Q: The target is a luciferase domain-containing protein from Hymenobacter: MKLAAKGPLQPPPVLSGPGQQTAEIIQSWPAIIAATHWDFYHRTRVDGADFYVGEAELGHIHLNGEVHLAATPALGLPLLKQHLASPLPYGQGPGDWVSFMIRTAADADHATWLFRLNYDRLRGTAVDVLIERLRAVSGKS

The starting nanobody, numbered sequentially rather than by an antibody scheme, is: QLQLVESGGGLVQAGGSMRLSCAASRNLNYYVPGWHRQAPGKQRELVAKIDVDGASYADSVKGRFTISRDNTKNTVYLQMNSLKVEDTAVYYCAAVNPNTYEDYWGQGTQVTVSS

Predicted structure:
């Protein structure tokens, strides 16, 4: 996803729930650009925060706490198989995007972990290494 | 790529009913379908959409309009009941990817509600 393809580039809102903790941590990472996430049918209405690494979308957090992560199938399918994220049908196929709902502080910790995994992918970490990391976490459940 | 074709518009008396159809050239699994309308001299407005969490509606049509989909026919419907003169507009079918904002629009179908 190209930067500004969804609407004007503006600073992200302050999120009212636990997702703000995740948003702040993400913004501390090198090369992150944070912007307003606009409603897709009302493209002047604020609906959350977008995060980019360069021009590539990392994912976004909606005002209601729902995370959409631009994982690609290589990362997304393992996340779904291990029940670390939820299906989202709106990508180019299964696992292209995944979802996760932030309702609690513990959810925000998990969402931060999901975002970090995808951030490392966008920064050049080999997908095989990332898959080993996610399998190690799920093997303890 | 994705093509959307509306049908079912026309003339109807106030208080009447009408059903609009939107046929997609391929499945809509990757999109949130929606119906919009544009009355003369007004901005186009979202009337109804249907996503994985269900249907939602503009306040002006709640309880009168119902959006639905038939995945086997790649078709989206708008059932319009208790029609009012102010429902007169061109109705557009749309489909949008809520993550990338890629969207597709039909050509529109005229709905005219006579008093």
């Amino acid at each position: 996803m190209k930067l500004a393809a969804k609407g004007p580039l503006q600073p992200p809102p302050v999120l009212s729930g636990p997702g703000q903790q995740t948003a702040e941590i993400i913004q501390s990472w090198p090369a992150i650009i944070a912007a307003t996430h606009w409603d897709f049918y009302h493209r002047t209405r604020v609906d959350g925060a977008d995060f980019y690494v360069g021009e590539a979308e990392l994912g976004h957090i909606h005002l209601n706490g729902e995370v959409h992560l631009a994982a690609t199938p290589a990362l997304g399918l393992p996340l779904l198989k291990q029940h670390l994220a939820s299906p989202l049908p709106y990508g180019q196929g299964p696992g292209d995007w995944v979802s996760f709902m932030i309702r609690t502080a513990a959810d925000a910790d998990h969402a931060t972990w999901l975002f970090r995994l995808n951030y490392d992918r966008l920064r050049g970490t080999a997908v095989d290494v990332l898959i080993e990391r996610l399998r190690a976490v799920s093997g303890k459940s | 790529q994705l093509q959307l074709v509306e049908s079912g518009g026309g003339l109807v008396q106030a208080g009447g009913s009408m059903r609009l159809s939107c046929a997609a050239s391929r499945n809509l699994n990757y999109y949130v379908p929606g119906w919009h309308r544009q009355a003369p001299g007004k901005q186009r407005e979202l009337v109804a959409k249907i996503d994985v969490d269900g249907a939602s509606y503009a306040d002006s049509v709640k309880g009168r309009f119902t959006i639905s989909r038939d995945n086997t026919k790649n078709t989206v419907y708008l059932q319009m009941n208790s029609l009012k003169v102010e429902d007169t507009a061109v109705y557009y079918c749309a489909a949008v990817n809520p993550n990338t904002y890629e969207d597709y629009w039909g050509q529109g179908t005229q709905v005219t509600v006579s008093s």

A: All structures and outcomes here are computed predictions, untested by experiment.

Q: What happens on changing the binder's Asp53 to Arg, in CDR2?

A: The prediction is essentially unchanged. Asp53 sits near the like charge of target Glu66, and Arg turns that into a salt bridge. However, binder Val32 and Gly34 lose their backbone hydrogen bonds to target Tyr41, and Val32 leaves target Phe40, which may cancel the benefit. The starting design remains the parent sequence.

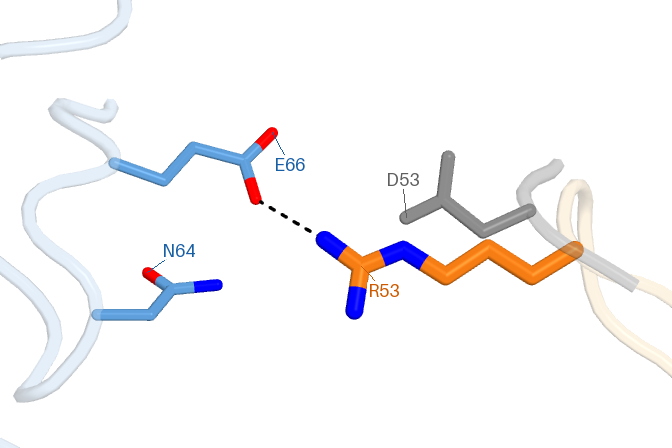
Asp53 to Arg beside target Asn64 and Glu66, with the old side chain gray, the new one orange and target residues blue. In every panel, a dashed line is a polar contact in that particular model; the text counts only contacts that most of the models share.

Q: And Tyr31 to Ala, in CDR1?

A: That is a predicted loss. Tyr31 only grazes target Tyr90, yet the mutant cannot be placed reliably on the target. So faint a contact does not explain the result.

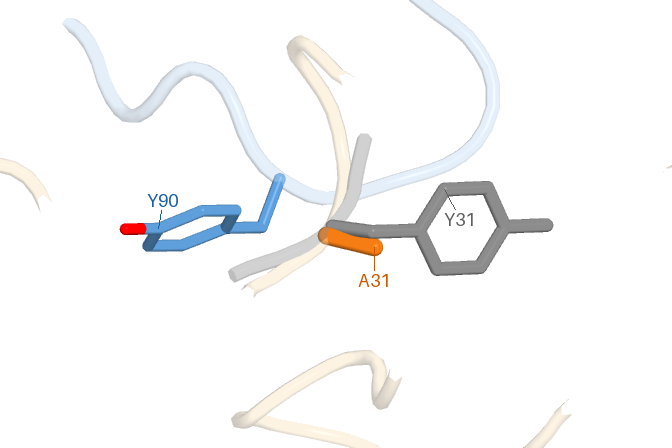
Tyr31 to Ala, near target Tyr90.

Q: How does Asn97 to Tyr fare, in CDR3?

A: It also gives a predicted loss. Asn97 rests against target Tyr90, and with Tyr the binding mode becomes uncertain. The larger ring may be hard to accommodate there.

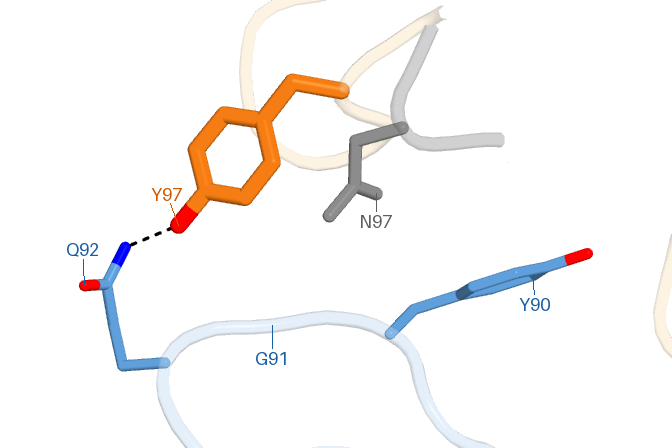
Asn97 to Tyr, with target Tyr90, Gly91 and Gln92.

Q: What about Tyr31 to Met together with Val32 to Leu?

A: A loss is predicted for this CDR1 pair. Tyr31 is peripheral, but Val32 lies against target Phe40 and Tyr90 and hydrogen-bonds through its backbone to target Tyr41. The mutant has no dependable placement. Leu may crowd those rings, though the two changes cannot be separated.

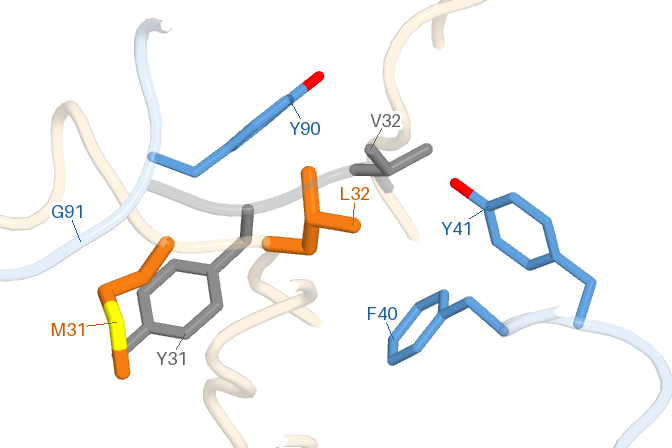
Tyr31 to Met and Val32 to Leu, with target Phe40, Tyr41 and Tyr90.

Q: What does Val96 to Gln do, in CDR3?

A: It brings a predicted loss. Val96 presents a compact nonpolar surface to target Phe40 and Tyr41, while the mutant's position is unresolved. A longer, polar side chain plausibly suits those aromatic rings less well.

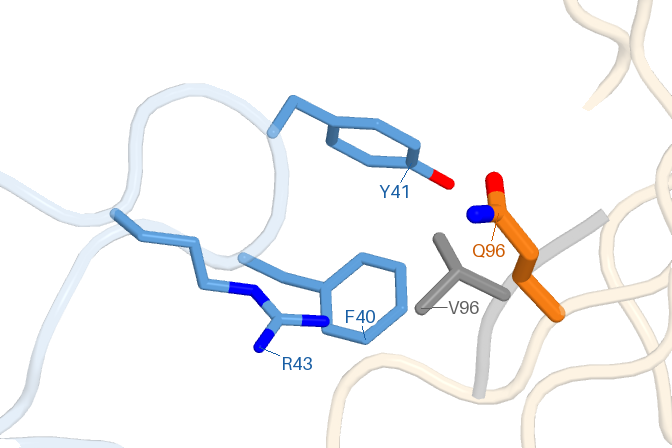
Val96 to Gln, beside target Phe40, Tyr41 and Arg43.

Q: Suppose the changes are Val96 to Trp and Asp103 to Glu?

A: The outcome is again a predicted loss. In the parent sequence, Val96 meets target Phe40 and Tyr41, and Asp103, also in CDR3, forms a salt bridge with target Arg43. No trustworthy complex emerges for the mutant. Trp adds considerable bulk and Glu carries the same charge farther out, so either could disturb the fit.

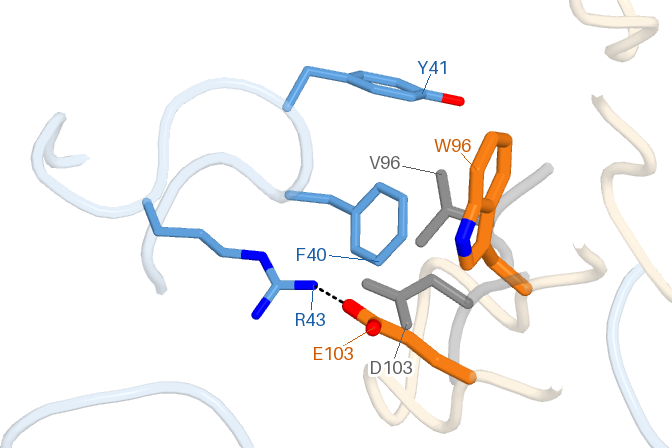
Val96 to Trp and Asp103 to Glu, with target Phe40, Tyr41 and Arg43.

Q: How about Tyr31 to Phe with Gly34 to Asp, both in CDR1?

A: This mutant is predicted to be about level with the parent sequence, which stays. Phe31 makes no consistent target contact. Gly34 has a backbone hydrogen bond to target Tyr41, and Asp34 both hydrogen-bonds to that residue and leans against it.

Elsewhere, binder Tyr30 gains contact with target Pro94, and binder Thr100 with target Trp97. Against that, binder Val32 loses its contact with Phe40 and its bond to Tyr41, and framework His36 also parts from Tyr41. These shifts seem to balance.

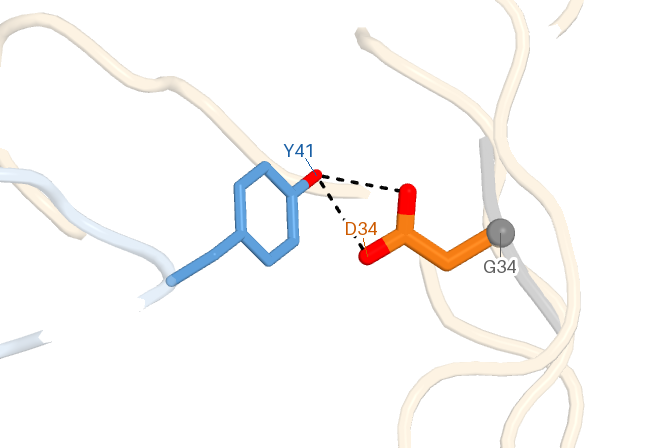
Gly34 to Asp at target Tyr41, with the old binder laid onto the new pose.

Q: What follows from Pro98 to Arg and Tyr101 to Lys, in CDR3?

A: A large predicted loss follows. Pro98 sits against target Phe40 and Tyr90. Tyr101 contacts target Lys6, His37 through Phe40, and Arg43, hydrogen-bonding to the backbone of Trp38 and through its own backbone to Arg43. The mutant has no settled binding mode. Removing both rings and bringing positive charge toward Lys6 and Arg43 could be responsible, but neither change is isolated.

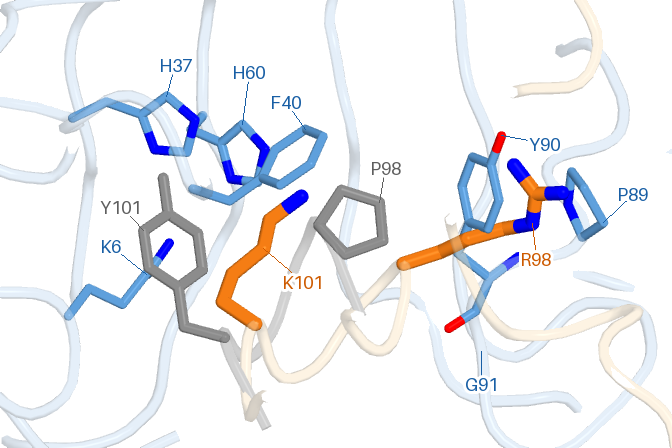
Pro98 to Arg and Tyr101 to Lys, laid onto the earlier design's pose, with target Lys6, His37, Phe40 and Tyr90.

Q: And Ala95 to Ile with Asn97 to Leu, in the same loop?

A: The pair comes out as a predicted loss. Ala95 just brushes target Tyr41 and Asn97 lies against target Tyr90, whereas the mutant's contacts are too uncertain to read. Extra bulk at 95 or the missing amide at 97 might be the cause.

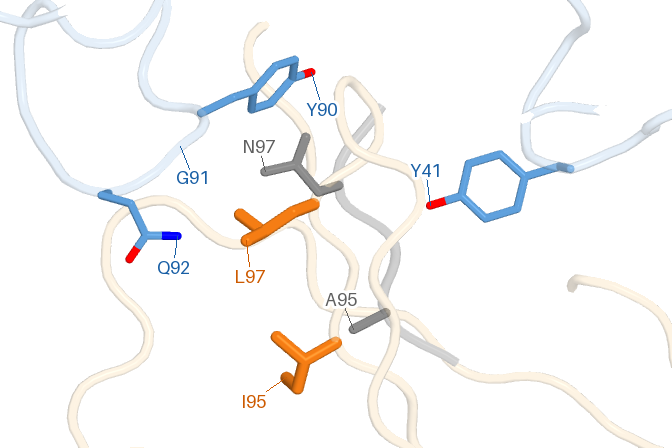
Ala95 to Ile and Asn97 to Leu, near target Tyr41 and Tyr90.

Q: What does Tyr101 to Ile do alone?

A: The prediction is a loss. The tyrosine's broad contact with target Lys6, His37 through Phe40, and Arg43 gives way to an ill-defined complex. Ile has neither a flat ring nor a hydroxyl, which suggests that hydrophobicity alone is insufficient here.

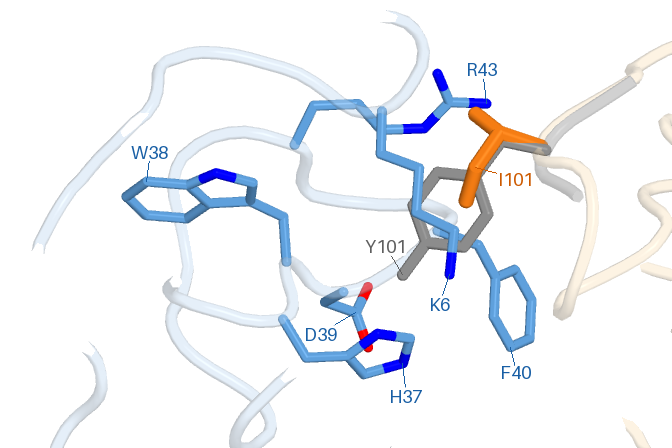
Tyr101 to Ile, among target Lys6, His37, Trp38, Asp39, Phe40 and Arg43.

Q: What about Tyr30 to Val, in CDR1?

A: This is a large predicted gain, and the mutant becomes the parent sequence. Tyr30 lies over target Gly91 and Gly93, whereas Val30 rests against target Tyr90. Glycines offer little beyond backbone, so a small branched side chain meeting a tyrosine may let the two loops fit together more closely.

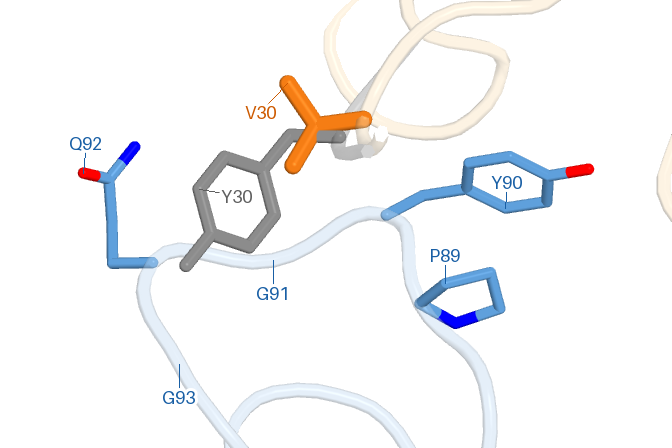
Tyr30 to Val, beside the target loop from Pro89 to Gly93.

Q: With Val30 in place, how does Asn99 to Ser fare, in CDR3?

A: It registers a predicted loss. In this parent sequence, Asn99 hydrogen-bonds to target His68 and touches target Trp97. Ser still touches Trp97 and hydrogen-bonds to it instead of His68. Binder Val52 and Asn97 also lose their hydrogen bonds to target Tyr90, so the cost may extend beyond the changed position.

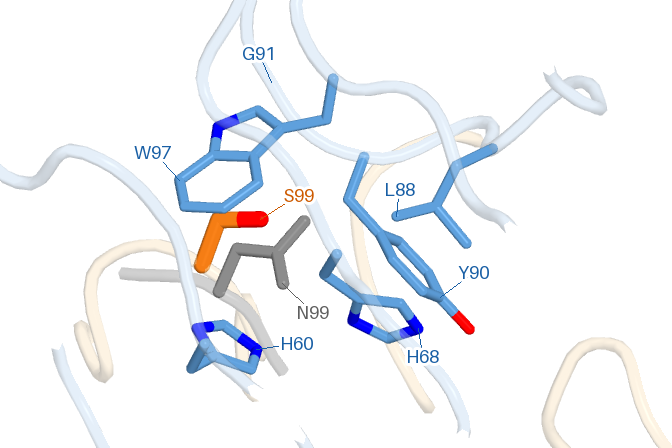
Asn99 to Ser, with target His60, His68, Tyr90 and Trp97.

Q: And Val30 to Tyr combined with Asp51 to Asn?

A: Together they give a large predicted loss. Val30 contacts target Tyr90, which Asp51 in CDR2 scarcely reaches, and the mutant finds no clear position on the target. Restoring Tyr30 undoes a large predicted gain and probably explains much of this, though Asn51 may contribute.

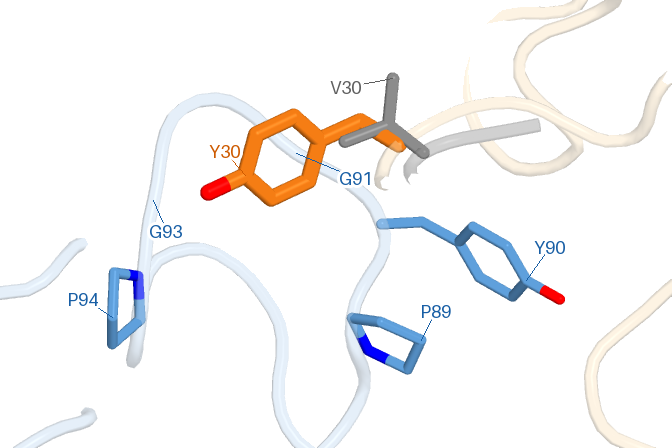
Val30 to Tyr, near target Tyr90, Gly91, Gly93 and Pro94.

Q: What happens with Asn97 to Ile and Tyr101 to Ile?

A: The predicted loss is large. In the parent sequence, Asn97 hydrogen-bonds to the backbone of target Tyr90, and Tyr101 bonds to target His37 as well as Trp38 and Arg43. The mutant's placement is unreliable. Ile side chains cannot form hydrogen bonds, and Ile101 is already unfavorable alone in the starting design, but the share due to Ile97 is unknown.

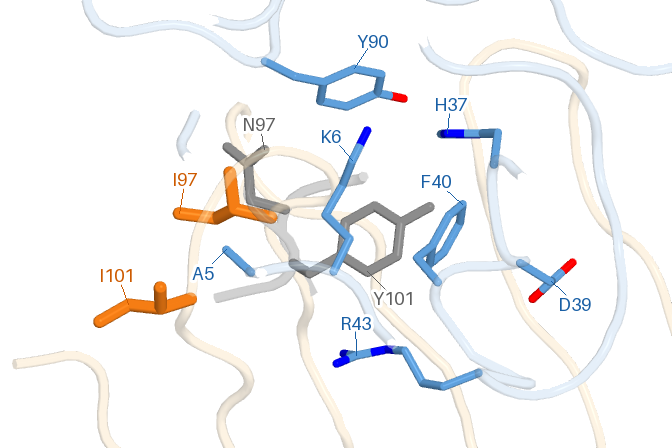
Asn97 to Ile and Tyr101 to Ile, laid onto the earlier design's pose, with target Lys6, His37, Arg43 and Tyr90.

Q: How about Asp53 to Tyr with Asn99 to Leu?

A: They yield a large predicted gain, and both enter the parent sequence. Tyr53 replaces the like-charge pairing at target Glu66 with a hydrogen bond and close contact. Leu99 gives up the hydrogen bond to target His68 but nestles against target Tyr90 and Trp97, aromatic partners that should suit a nonpolar side chain. Either change, or both, could be responsible.

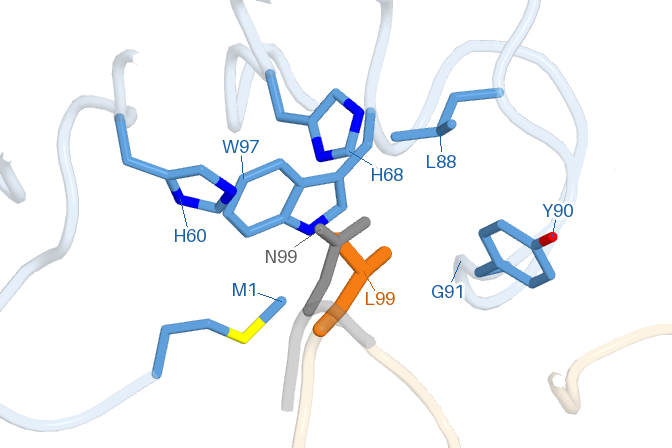
Asn99 to Leu, among target His68, Leu88, Tyr90 and Trp97.

Q: What do Val52 to Trp and Tyr53 to Asp do, in CDR2?

A: A gain is predicted, making this mutant the parent sequence. Val52 touches target Pro89 and Tyr90. Trp52 keeps the backbone hydrogen bond to Tyr90 and spreads across target Phe40, His62, Glu66, His68 and Tyr90, while binder Lys49 gains contact with Phe40.

Asp53 gives up the tyrosine's interactions with Glu66 and only skims target Asn64. The broad indole ring looks the likelier source of the gain, although no mutant isolates it.

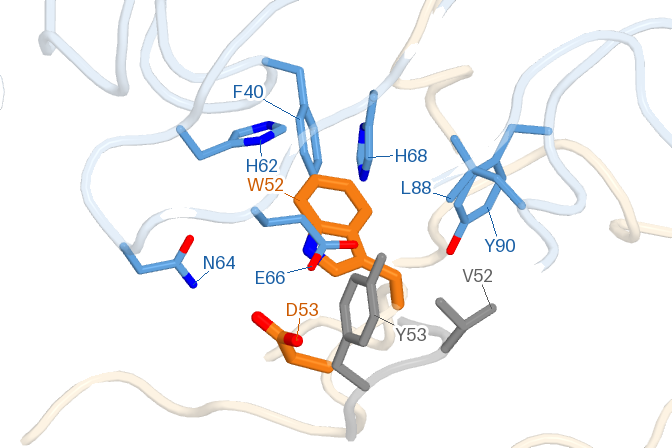
Val52 to Trp and Tyr53 to Asp, with target Phe40, His62, Asn64, Glu66, His68 and Tyr90.

Q: And Val30 to Ile with Val96 to Thr?

A: That produces a large predicted loss, so neither is kept. Ile30 contacts target Tyr90 as Val30 does. Thr96 retains target Phe40 but loses Tyr41. Binder Gly34 and Ala94 also lose their backbone hydrogen bonds to Tyr41, and binder Lys49 leaves Phe40. Replacing a methyl with a hydroxyl at 96 may unsettle the site around Tyr41, but an effect of Ile30 cannot be excluded.

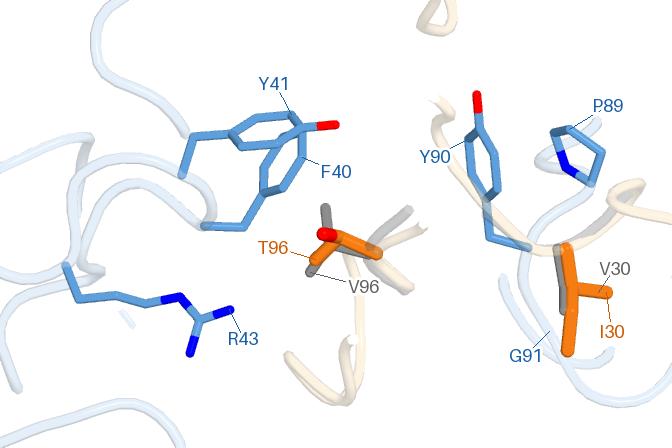
Val30 to Ile and Val96 to Thr, with target Phe40, Tyr41 and Tyr90.

Q: Which design ranks highest overall?

A: It is the one that differs from the start by Tyr30 to Val, Val52 to Trp and Asn99 to Leu: QLQLVESGGGLVQAGGSMRLSCAASRNLNVYVPGWHRQAPGKQRELVAKIDWDGASYADSVKGRFTISRDNTKNTVYLQMNSLKVEDTAVYYCAAVNPLTYEDYWGQGTQVTVSS

It shows a large predicted gain over the starting design, and its interface is modelled with confidence.

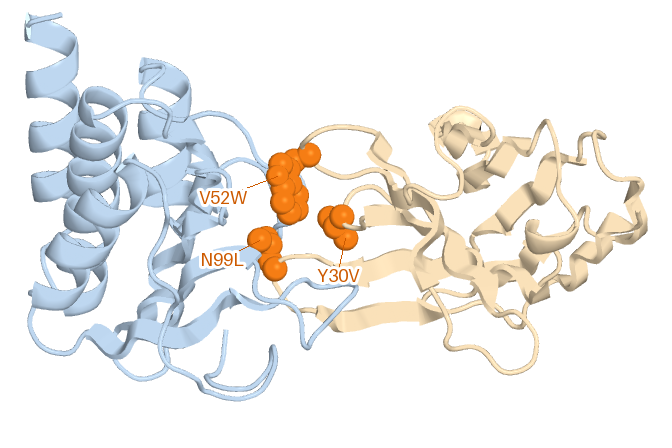
The whole final complex, with the target pale blue, the binder pale orange and side chains that differ from the start as orange spheres.

Q: What does this target want from a binder?

A: The predictions favor a close fit around the target's aromatic loop residues Phe40, Tyr41 and Tyr90. Tyr41 is held by backbone hydrogen bonds from binder Val32, Gly34 and Ala94, with binder His36, Leu46, Lys49 and Val96 around it. Tyr90 is met by nonpolar binder residues: a compact Val at 30, along with Val32, Pro98 and Leu99. Binder Asn97 bonds to its backbone, and a broad aromatic at 52 reaches from it to the target's strand residues His62, Glu66 and His68. Of the retained changes, only Val30 is supported by a single-change mutant.

The predictions also favor keeping the ring and hydroxyl of binder Tyr101 against target His37 through Phe40, with the acidic Asp103 paired to target Arg43. Binder position 53 appears more flexible, and a salt bridge there brings no net predicted gain.

They disfavor Tyr at 30, Ala at 31, Gln at 96, Tyr at 97, Ser at 99 and Ile at 101. Every mutant that replaces Val96, Asn97 or Tyr101 shows a predicted loss, and even conservative changes deserve caution when they cost the backbone hydrogen bonds to target Tyr41.